The surface this binder covered centred on a helix of the target, an ADF-H domain-containing protein from Acanthamoeba castellanii. Exposed methionines gave that helix a greasy face, with charged residues at either end and strands alongside. The binder was a 69-residue minibinder that met this surface with two helices.

Target sequence: MSIVSGTGAVHLTDDVRSAVVAVSKRYHFTTTTSASDNSPLFVPFCTLKFVDGKQSCLTIDTVSATTPASSSSSDSGSEMAAATWESLVASLPRDQCRMAVAQMPWRAHADGVVRSRLVFILWAPEATSTKERMVASMFAKGAKGLIDQWGAGMSLPIQAAGVDDLALEDVEDKIRAKATVK

Starting binder: SIIDELYKIVQDIKNKIYDKAMELFDKLPKLPEEERERTRIEIERYYYMHKELMKVEDILEDLKRELNQ

In the starting model, the binder's first helix laid Y18, M22 and F25 over the target's T130, K131, M134, V135 and M138. The second helix added Y47, H50 and M54, then acidic residues that paired with the target's K141 and K178. Nothing was measured in a lab: structures were predicted, and each outcome was judged from the model's score for the interface.

## Round 1: F25Y/K51R/E61N

F25Y/K51R/E61N was predicted to bind far worse than the start. Y25 kept the target's K131 but lost T130, and R51 still hydrogen-bonded to the target's Q159. N61 gave up both a salt bridge to K141 and packing against M154, while the binder's H50 lost its hydrogen bond to S137. The damage could not be assigned to one mutation, and the start remained the working design.

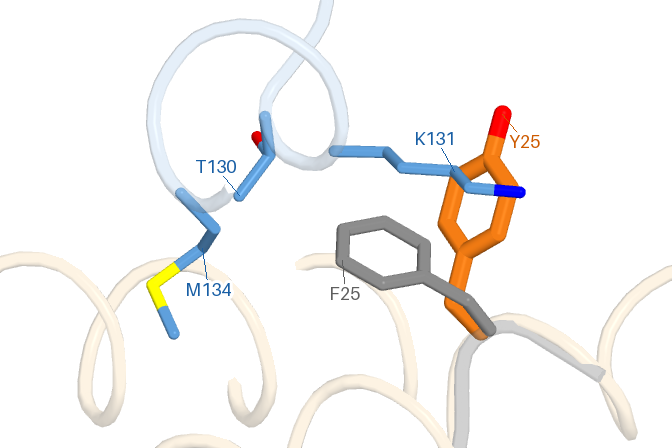
F25Y near the target's T130, K131 and M134, with the old side chain gray, the new one orange and target residues blue. Each close-up shows one of several predicted models, with close polar atoms joined by dashes; the text follows the consensus of the predictions, so the two can differ.

## Round 2: Y18H/A21S/R65K

By the score, Y18H/A21S/R65K was inferior. Y18 had spanned the target's M134, V135 and M138, whereas the smaller, more polar histidine missed V135. S21 and K65 settled against M134 and M154 respectively, though E61 left M154. Thinner cover of the greasy face may have outweighed those gains.

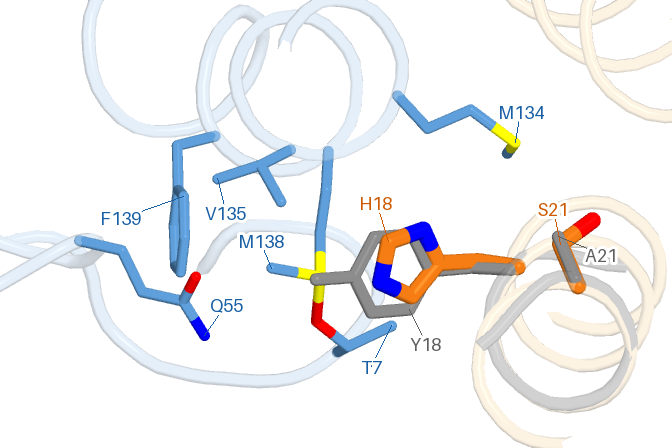
Y18H and A21S beside the target's M134, V135 and M138.

## Round 3: E61M

E61M alone was predicted to bind worse. Glutamate had paired with the target's K141 and rested against M154, but methionine found no lasting partner. The binder's M54 gained a backbone hydrogen bond to K141, apparently too little to replace the charge pair.

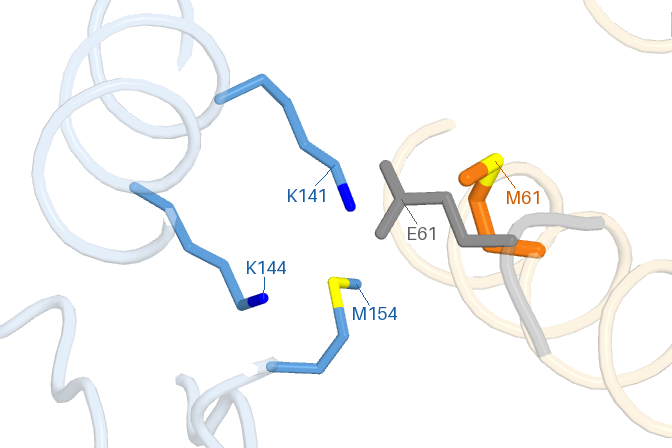
E61M with the target's K141, K144 and M154.

## Round 4: Y18L/E44I/K55Y

The score put Y18L/E44I/K55Y far below the working design, and the model could not place the binder reliably. E44 and K55 had only grazed the target, while Y18 had covered three hydrophobic residues. Losing that broad ring was a plausible cause, though it was not isolated.

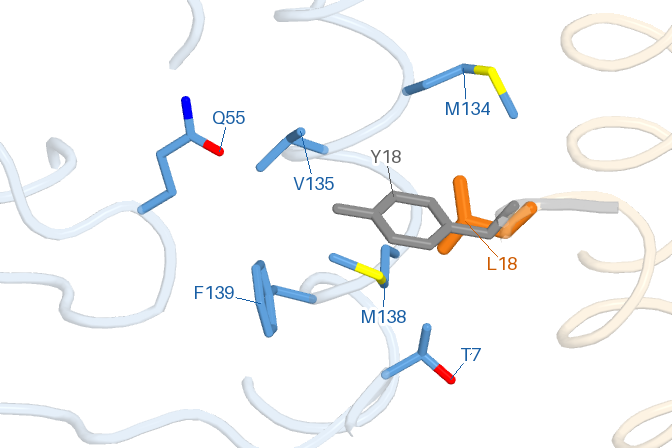
Y18L near the target's M134, V135 and M138.

## Round 5: F25K

With F25K, predicted binding was far worse, and no dependable pose emerged. Phenylalanine had lain against the target's T130 and K131. A lysine's long carbon chain can pack against a hydrophobic partner, but a second lysine probably brought repulsion instead.

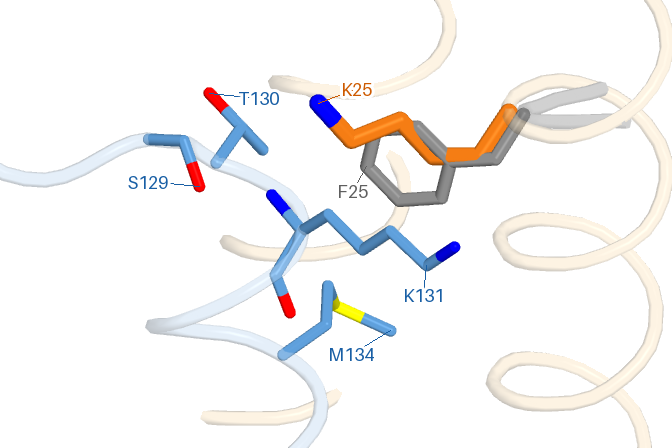
F25K laid onto the earlier design's pose, near the target's T130 and K131.

## Round 6: I43D/E44H/D58E

I43D/E44H/D58E came out inferior by the score. Position 43 still only brushed the target's T130, and H44 packed against it. E58 kept aspartate's charge but lost its salt bridge to K141 and its contact with P157, suggesting that length mattered too. The binder's E57 picked up a bridge to K141, while H50 lost its hydrogen bond to S137.

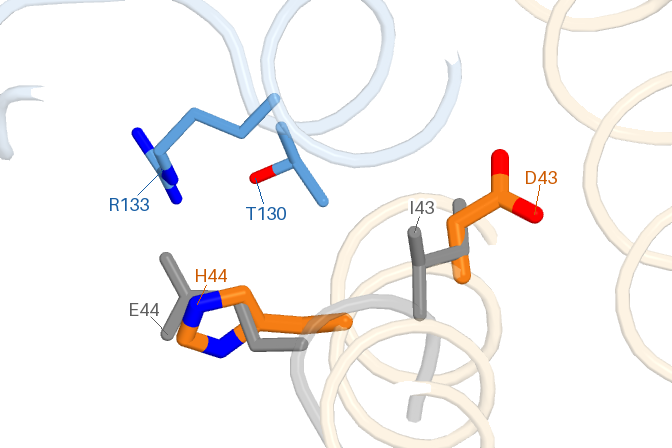
E44H and I43D beside the target's T130 and R133.

## Round 7: H50Y

H50Y was predicted to bind better and became the working design. Histidine had touched the target's M134, S137 and M138 and hydrogen-bonded to S137. Tyrosine kept all three neighbours without that bond. Its larger ring probably suited the flexible methionine side chains, which mould well to aromatic faces.

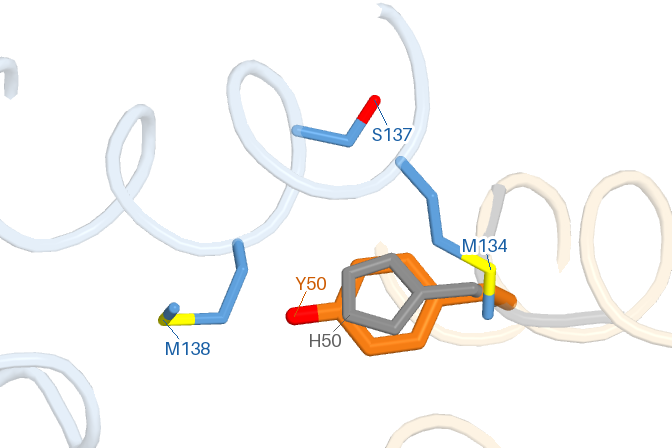
H50Y against the target's M134, S137 and M138.

## Round 8: Y47F/D58N/E61M

Y47F/D58N/E61M proved far inferior by the score, leaving the binder's position uncertain. Y47 had rested on the target's T130, R133 and M134, and phenylalanine lacked only its hydroxyl. The other two mutations removed charges that had both paired with K141. That double loss may have mattered, since E61M had already hurt on its own.

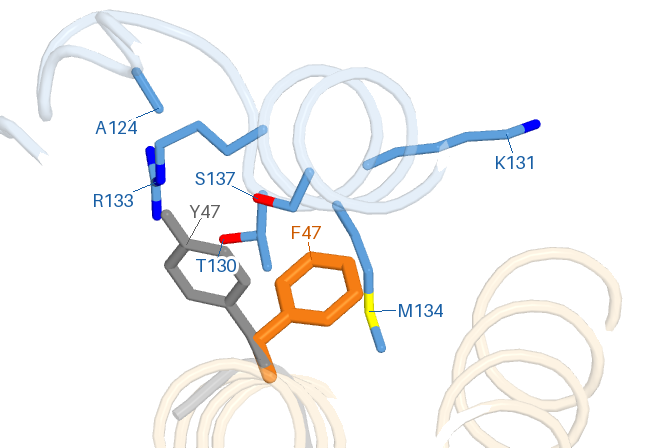
Y47F laid onto the earlier design's pose, near the target's T130, R133 and M134.

## Round 9: Y7L/F25I/E57D

Predicted binding was better with Y7L/F25I/E57D, and all three were carried forward alongside H50Y. Y7 had touched the target's I3, whereas L7 merely grazed K141. I25 kept a hydrophobic contact with K131 but let go of T130. D57 retained glutamate's packing and salt bridge with K141, while the binder's D58 and E61 lost their bridges to that lysine. These contacts did not explain the gain, and no single mutation could take the credit.

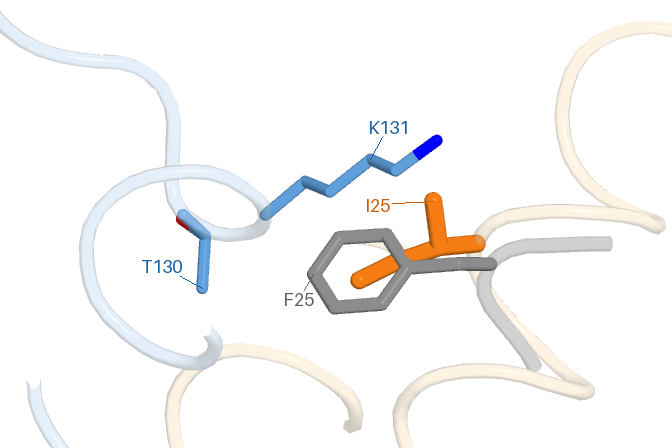
F25I beside the target's T130 and K131.

## Round 10: K14Q/M54Q/D58I

K14Q/M54Q/D58I was predicted to bind far worse than the new working design. The binder shifted, and Q14 lost lysine's faint contact with the target's K141. M54 had packed on S137 and Q159, but glutamine instead hydrogen-bonded to the S137 backbone. I58 added K141 and K144 to its contact with P157, while the binder's D62 lost its salt bridge to K178. New contacts elsewhere did not rescue the shifted pose.

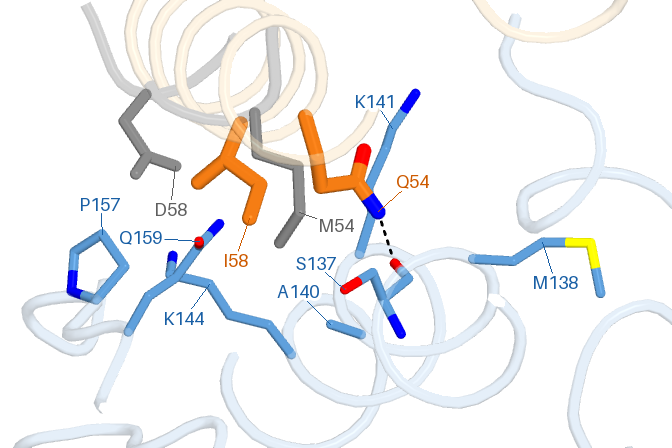
M54Q and D58I among the target's S137, K141, K144, P157 and Q159.

## Round 11: M54I/D58G/E61N

For M54I/D58G/E61N, the score was far inferior and the pose unresolved. Branched isoleucine may have lacked methionine's flexibility between the target's S137 and Q159. Glycine removed the side chain that had met P157, and it also tends to weaken helices. E61 had been only lightly engaged.

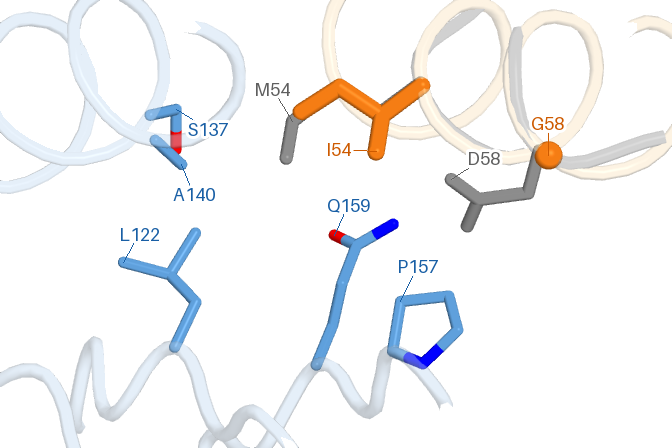
M54I and D58G laid onto the earlier design's pose, near the target's S137, P157 and Q159.

## Round 12: I43H/M54H/R65I

I43H/M54H/R65I also gave far worse predicted binding, with no trustworthy placement. Polar rings replaced the hydrophobic side chains that had met the target's T130, S137 and Q159. Removing R65 should have eased repulsion from the target's R117, but any benefit was hidden in the combination.

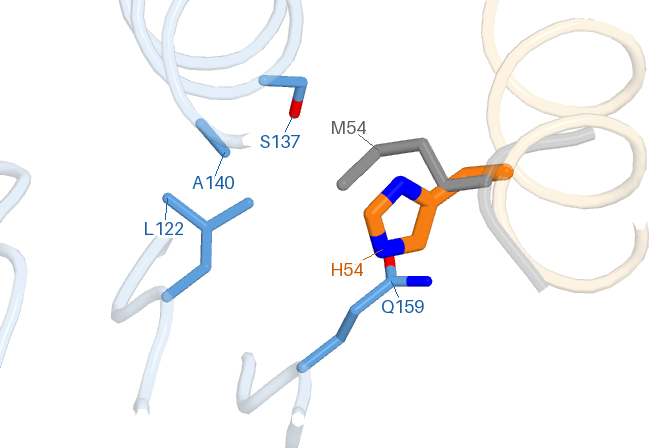
M54H laid onto the earlier design's pose, near the target's L122, S137 and Q159.

## Round 13: M22W

The single mutation M22W was far inferior by the score. Methionine had fitted against the target's K131 and M134. Tryptophan kept K131 but traded M134 for V135, and the binder moved. Its rigid double ring was probably too bulky for the original fit.

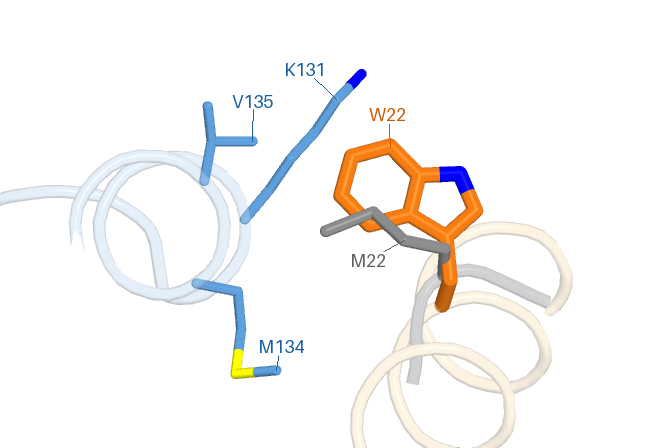
M22W with the target's K131, M134 and V135.

## Round 14: Y18W

Y18W was predicted to bind far worse. In the working design, tyrosine touched the target's M134 and M138. Tryptophan kept both and added V135, and the binder's A21 gained M134. The contacts alone did not account for the drop, although poorer results with histidine and leucine too hinted at a preference for tyrosine's shape.

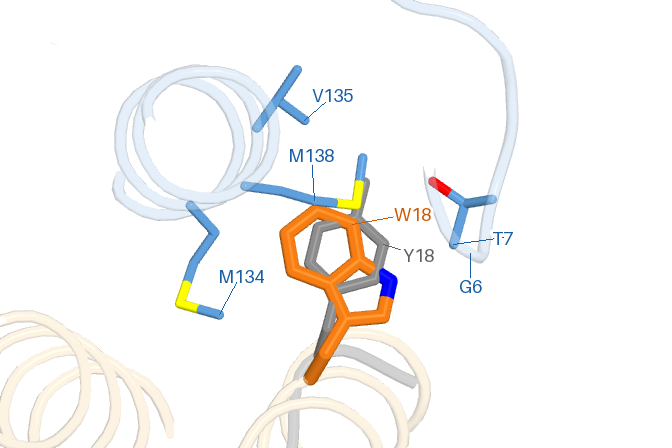
Y18W over the target's M134, V135 and M138.

## Round 15: E61L

By the score, E61L fell far short of the working design, and the model found no convincing pose. E61 had only skimmed the target's K141 and M154, so lost contacts were a poor explanation. Its charge may still have helped near the lysine, which would fit the poorer results with methionine and asparagine.

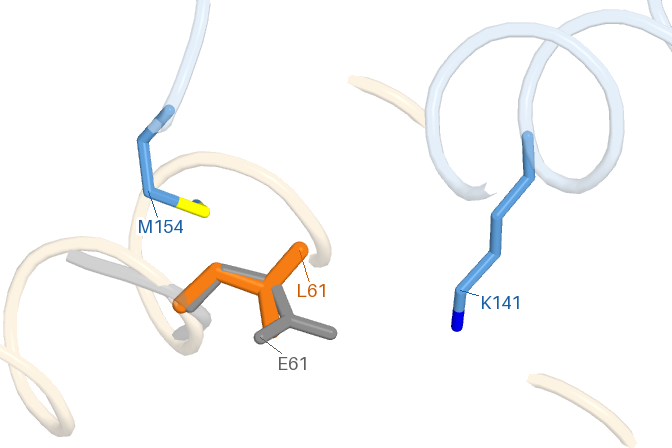
E61L laid onto the earlier design's pose, near the target's K141 and M154.

## Round 16: A21K/Y47E/Y50T

A21K/Y47E/Y50T was predicted to bind far worse and could not be placed with confidence. Both tyrosines had packed on the target's M134, with Y47 also covering T130 and R133, and Y50 covering S137 and M138. Replacing them with polar residues while adding a lysine beside M134 probably dismantled the hydrophobic centre.

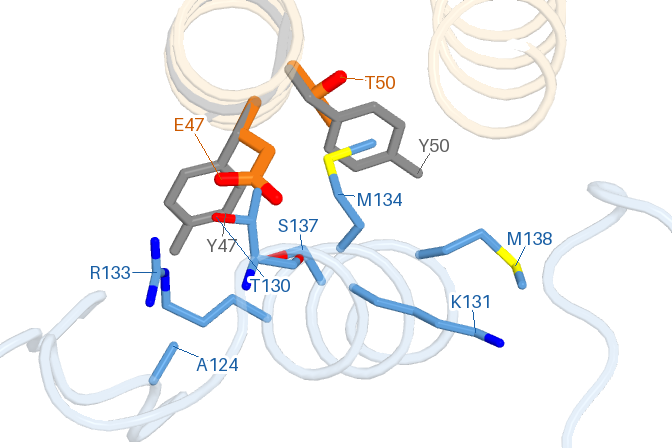
Y47E and Y50T laid onto the earlier design's pose, near the target's R133, M134, S137 and M138.

## What the target wanted

The best design was the one from round 9, carrying Y7L/F25I/H50Y/E57D. It was predicted to bind far better than the start, with a confidently modelled interface.

Final binder: SIIDELLKIVQDIKNKIYDKAMELIDKLPKLPEEERERTRIEIERYYYMYKELMKVDDILEDLKRELNQ

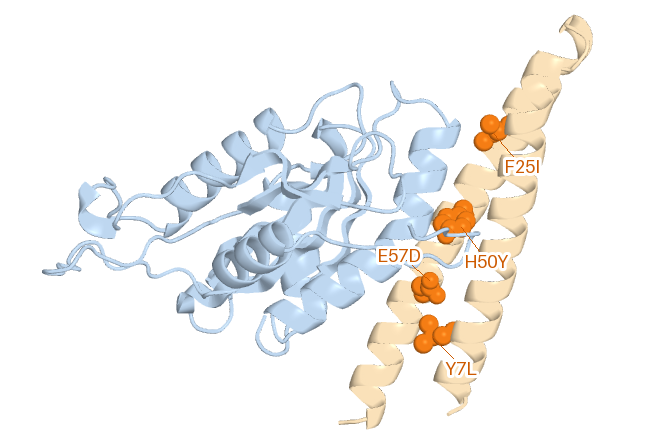
The final complex, with the target pale blue, the binder pale orange and side chains that differ from the start as orange spheres.

The predictions favored tyrosines at binder positions 18, 47 and 50 around the target's M134, with Y18 and Y50 also covering M138. They favored flexible methionine at 22 and 54, and a hydrophobic residue at 25 against the target's K131. The evidence for 47 and 54 came only from combined mutations.

Around that centre, the preferred design used acidic side chains: the binder's E44, D57 and D62 paired with the target's R133, K141 and K178 respectively. The binder's I43, K51 and D58 met T130, Q159 and P157, and every variant that replaced D58 or E61 scored lower.

The predictions argued against tryptophan at 18 or 22, lysine at 25, and uncharged residues at 61. A larger ring helped at 50, but elsewhere extra bulk and extra contacts were no guarantee of better predicted binding.